Scientist: The target is a Bet v I/Major latex protein domain-containing protein from Rosoideae.

Target sequence: MSSSRLGKLEADIEIKAPADKFHEIWARRTYQISNISPDKVASCELLEGDWGKEGSVIFWNYFLDGNAKVGKELFEAIDFDKNSVNWKVIEGDILQYYQSLKSSFQATPKAKGDEEGTCVHWTLEYEKLHDQVPDPLSKLQLIVSVVKDIDAYLTTQA

Starting minibinder: MKNKKEFKELLEELDLEVYVATNKDGKIIKIALVKPSLKPFTEEEKKEAEKIAEKIKEIFLKEYPEFTFKGFEIDGSIATLVFEKN

Colleague: All the structures and binding effects we discuss are computed predictions, not laboratory measurements.

Scientist: The first round is Lys24Pro, in a binder loop. The lysine rests against target Leu6, and their backbones share a hydrogen bond. What happens?

Colleague: It is predicted to diminish binding, so lysine stays. Proline still touches Leu6, but the hydrogen bond disappears. Its rigid ring probably restricts how the loop fits the target.

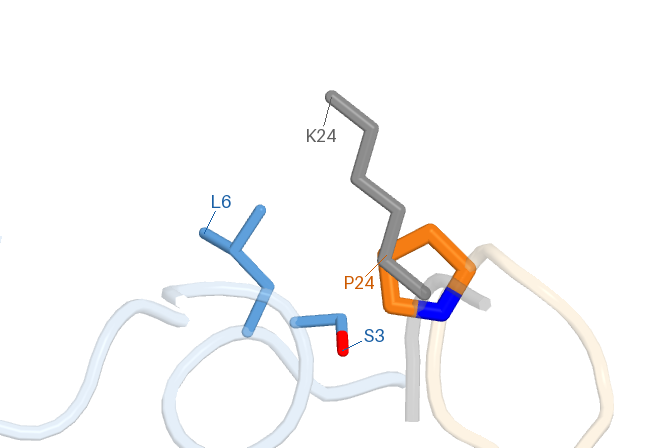
Lys24Pro beside target Ser3 and Leu6, with the old side chain gray, the new one orange and target residues blue. Each close-up shows one of several predicted models, with close polar atoms joined by dashes; the description keeps to bonds found in a majority of the models.

Scientist: And Val20Asn, in the binder's first strand, where valine pairs backbones with target Glu10?

Colleague: Computed binding goes down, and the mutation is dropped. The pairing survives, but binder Glu17 and Pro36 lose packing against target Lys148, and Pro36 loses its bond to target Ser145. Asparagine suits strands less well than valine, which may shift the binder.

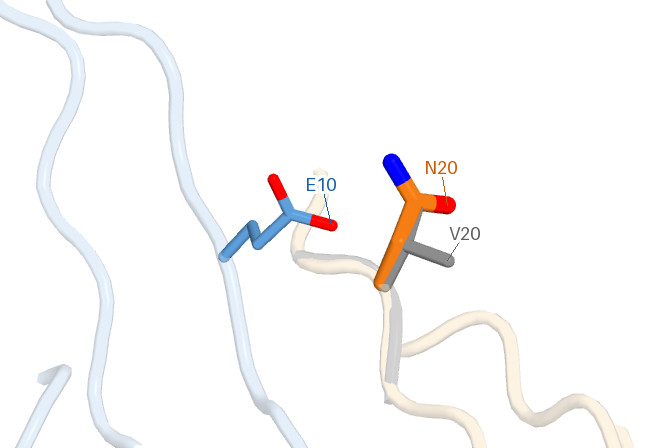
Val20Asn with target Glu10.

Scientist: What about Asp25Ser? This loop aspartate hydrogen-bonds to target Ser3.

Colleague: It is predicted to be tolerated, without displacing the parent. Serine only grazes Ser3, suggesting that the bond contributes little.

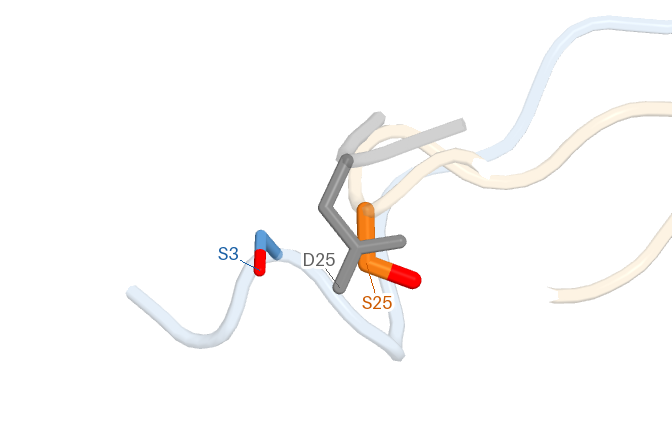
Asp25Ser with target Ser3.

Scientist: Lys24Gly returns to the lysine lying against target Leu6. How does it fare?

Colleague: It is expected to help, and becomes the parent. Glycine keeps the backbone bond to Leu6 without the packing. Binder Tyr19 now meets target Leu137 and binder Asn23 bonds to target Asp135, though some contacts with target Ser3, Ser145 and Lys148 go. Shedding the long, charged side chain may let the loop settle better.

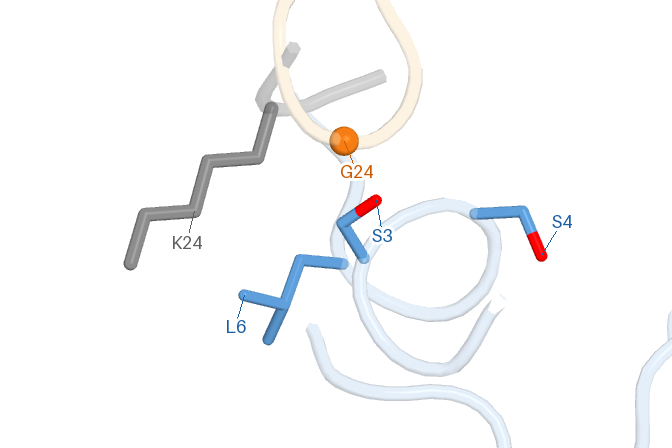
Lys24Gly with target Ser3, Ser4 and Leu6.

Scientist: Next is Tyr19Leu, in the first strand. The tyrosine lies against target Ala11, Leu137, Leu140, Gln141 and Val144.

Colleague: That is predicted to boost binding and is carried forward. Leucine touches just Leu137 and Leu140, while binder Glu17 gains packing against target Val144 and Lys148, and binder Pro36 against Val144. A smaller hydrophobic side chain may let the target helix sit closer.

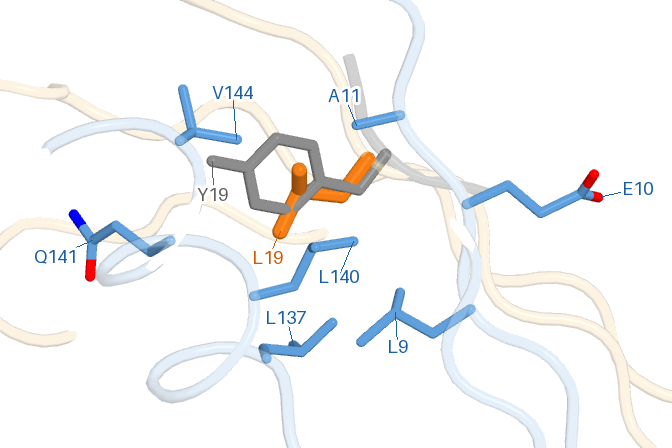
Tyr19Leu among target Ala11, Leu137, Leu140, Gln141 and Val144.

Scientist: What of Val18Glu next door? The valine only brushes target Glu10, Ala11 and Asp12.

Colleague: Computed binding holds steady, so valine remains. Glutamate also makes little contact, which may explain the indifference. Binder Lys8 trades a salt bridge with target Glu14 for a bond to the backbone of target Asp12.

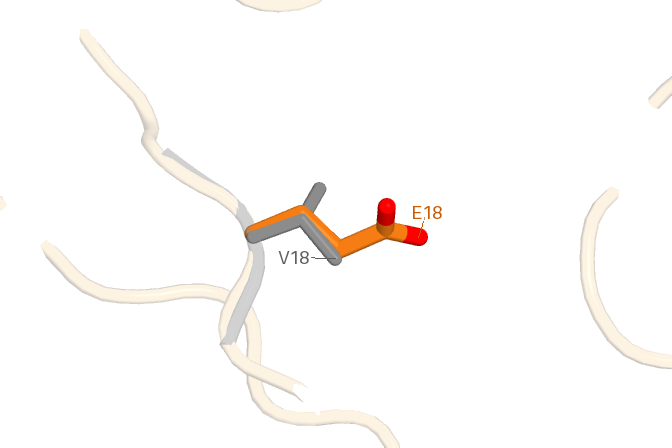
Val18Glu, with no target residue near enough to draw.

Scientist: Leu11Ala sits in the binder's first helix, where leucine has no lasting contact with the target. What is the prediction?

Colleague: Computed binding goes up, making this the parent. Alanine makes no lasting contact either. Binder Lys8 switches from target Glu14 to the Asp12 backbone, and binder Pro36 leaves target Val144. These contacts don't explain the gain, as the same Lys8 switch brought none in the previous round.

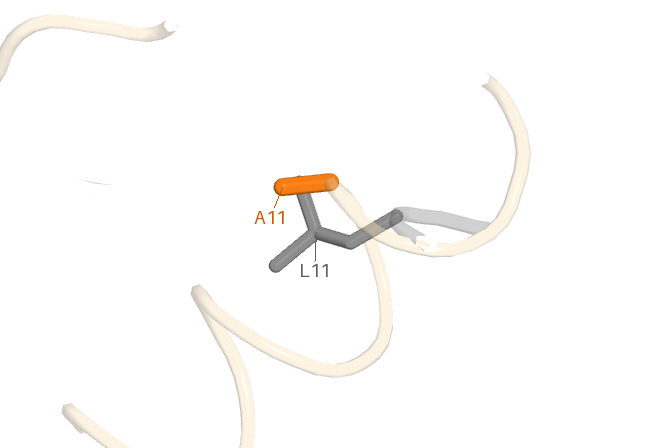
Leu11Ala, with no target residue close enough to show.

Scientist: How about Lys30Arg, in the second strand? The lysine forms a salt bridge with target Asp135.

Colleague: It is expected to make little difference, and lysine stays. Arginine keeps the bridge and binder Asn23 gains a bond to Asp135, but the arginine also nears the positive target Lys128. Those effects may cancel.

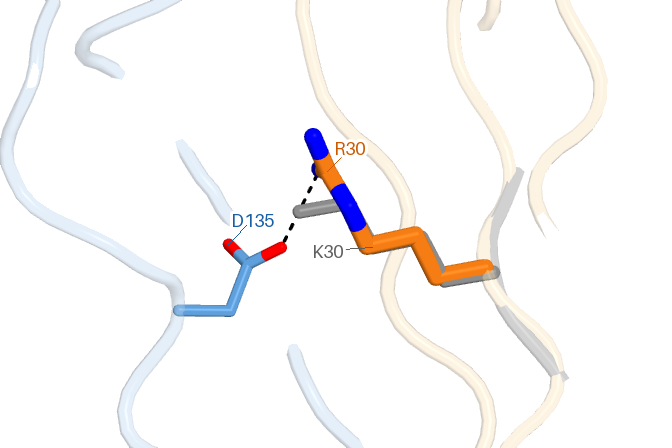
Lys30Arg with target Asp135.

Scientist: Val18Ala shortens the strand valine that skims target Glu10, Ala11 and Asp12. What follows?

Colleague: The mutation is predicted to be neutral and isn't kept. Alanine hardly reaches the target. Binder Lys8 gains packing against target Glu14, while binder Leu19 loses it with target Leu137. The side chain at position 18 seems to matter little.

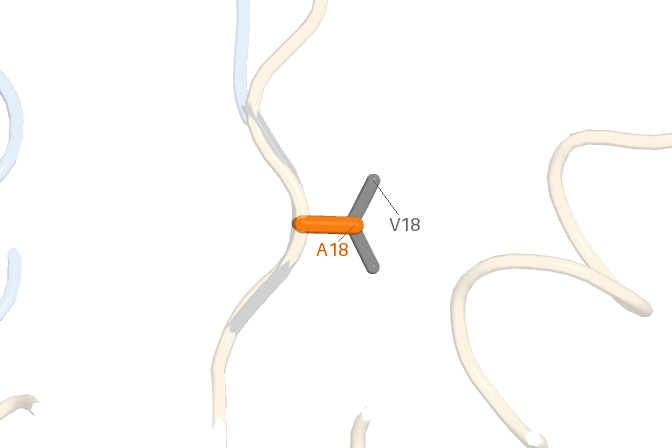
Val18Ala, with no target residue within drawing range.

Scientist: And Glu17Tyr? This first-strand glutamate leans on target Val144 and Lys148, forming a salt bridge with the latter.

Colleague: Computed binding is about level, so the parent stands. Tyrosine keeps that packing, reaches target Ile13 and hydrogen-bonds to Lys148, although binder Pro36 loses touch with Lys148. The new contacts may compensate for the salt bridge.

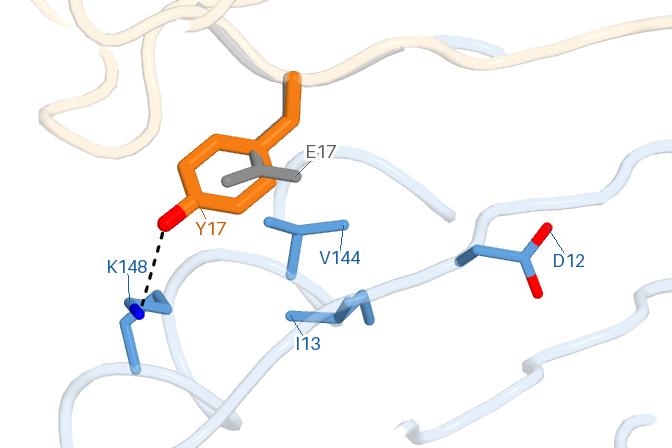
Glu17Tyr with target Asp12, Ile13, Val144 and Lys148.

Scientist: What does Gly24Asn do? In the current parent, this loop glycine bonds to the backbones of target Ser3 and Leu6.

Colleague: It is predicted to be tolerated, though glycine is retained. Asparagine loses those bonds and rests against target Ser4, while binder Asn23 bonds to target Asp135. The loop apparently has alternative ways to sit, so proline's predicted penalty probably involves more than a missing bond.

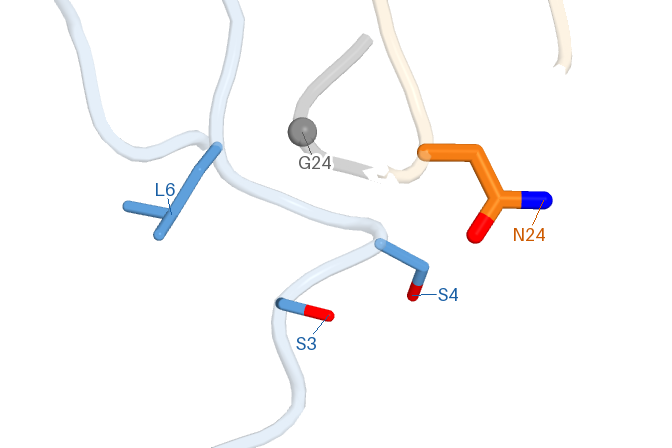
Gly24Asn with target Ser3, Ser4 and Leu6.

Scientist: Glu17Ile replaces the glutamate that touches target Val144 and pairs with the charge of Lys148. How does that compare?

Colleague: It is expected neither to help nor to hurt, and is set aside. Isoleucine holds on to Val144 alone, and binder Pro36 also leaves Lys148. The salt bridge therefore looks dispensable; the shared feature of the residues tried here is contact with Val144.

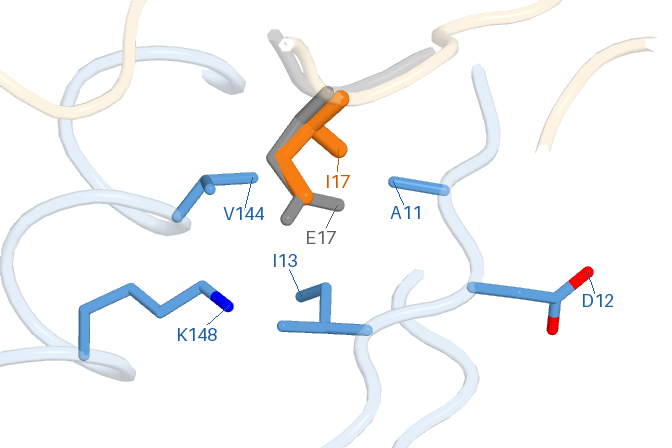
Glu17Ile with target Ala11, Asp12, Ile13, Val144 and Lys148.

Scientist: Then Gly24Thr, again at the glycine bonded to the backbones of target Ser3 and Leu6?

Colleague: Predicted binding hardly moves, and glycine stays. Threonine bonds to the same backbones and nestles against Leu6. Glycine's flexibility thus seems unnecessary, and its earlier advantage may have come from removing lysine.

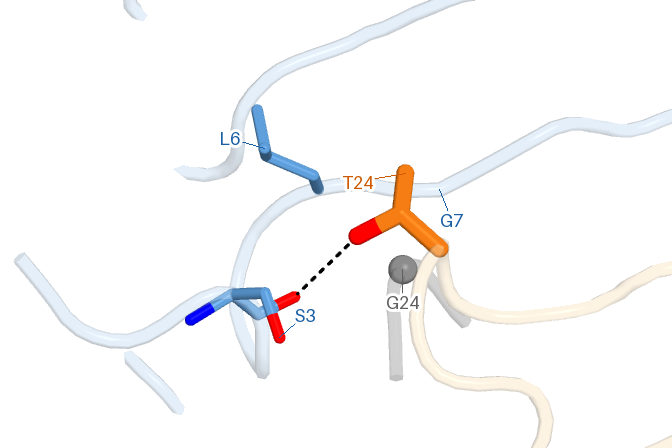
Gly24Thr with target Ser3, Leu6 and Gly7.

Scientist: Consider Lys35Ser, in a binder loop whose backbone hydrogen-bonds to target Gln141.

Colleague: No real change in binding is predicted, so the parent is kept. Serine makes the same bond, presumably because a backbone contact doesn't need the lysine side chain.

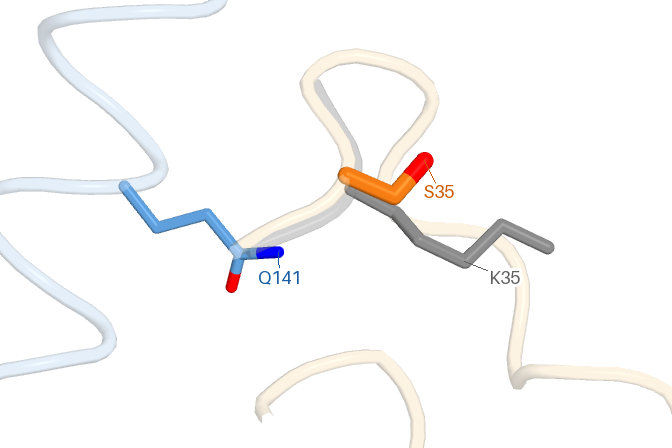
Lys35Ser with target Gln141.

Scientist: What about Leu19Ile, at the strand leucine touching target Leu137 and Leu140?

Colleague: Computed binding is much the same, and leucine remains. Isoleucine keeps those partners and adds target Leu9 and Gln141, while binder Ala21 loses contact with target Asp135. Either aliphatic side chain appears to suit this patch.

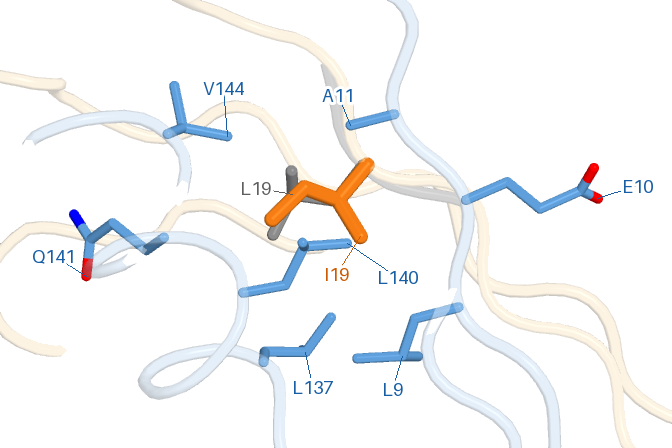
Leu19Ile among target Leu9, Leu137, Leu140 and Gln141.

Scientist: And Asn23Trp, at the end of that strand? The asparagine only grazes target Ser3, Ser4, Leu6 and Gly7.

Colleague: It is predicted to be neutral and isn't adopted. Tryptophan spreads over target Ser4, Arg5, Lys128 and Asp131, but binder Gly24 loses its backbone bonds to Ser3 and Leu6. The added packing may merely offset that loss.

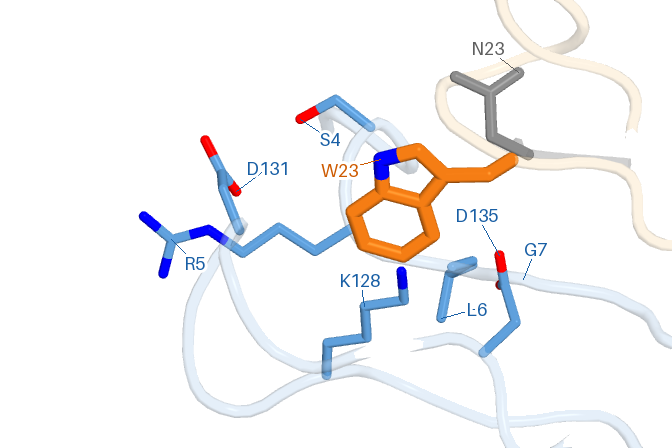
Asn23Trp with target Ser4, Arg5, Leu6, Lys128 and Asp131.

Scientist: Which design comes out best overall?

Colleague: The one carrying Leu11Ala/Tyr19Leu/Lys24Gly, which is predicted to bind far better than the start, with a confidently modelled interface.

Its sequence: MKNKKEFKELAEELDLEVLVATNGDGKIIKIALVKPSLKPFTEEEKKEAEKIAEKIKEIFLKEYPEFTFKGFEIDGSIATLVFEKN

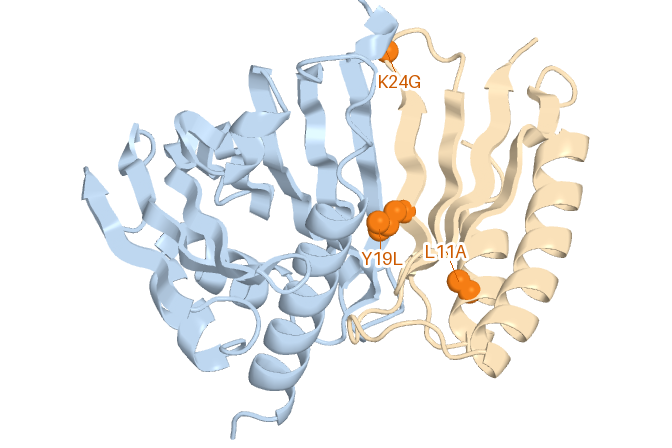
The whole final complex, with the target pale blue, the binder pale orange and side chains that differ from the start as orange spheres.

Scientist: So what does this target want from a binder?

Colleague: The predictions favor a strand that pairs with the target's own, joining the backbones of binder Val20 and Thr22 to target Glu10 and Lys8. Alongside it, they favor hydrophobic side chains against the target helix. Leucine or isoleucine at binder position 19 covers target Leu137 and Leu140. Binder Ala32, Val34, Leu38 and Ile78 also line that helix, though no round varies them.

At the edges, lysine or arginine at binder position 30 pairs with target Asp135, and position 17 reaches target Val144 as glutamate, tyrosine or isoleucine. Position 24 does best with a compact residue such as glycine, asparagine or threonine. Alanine is favored over leucine at 11 for unclear reasons, while 18, 23, 25 and 35 accept the mutations tried.

The predictions argue against proline or lysine at 24, asparagine in place of the strand-favoring valine at 20, and bulky tyrosine at 19. They favor a well-seated strand with modest hydrophobic side chains over simply touching more of the target.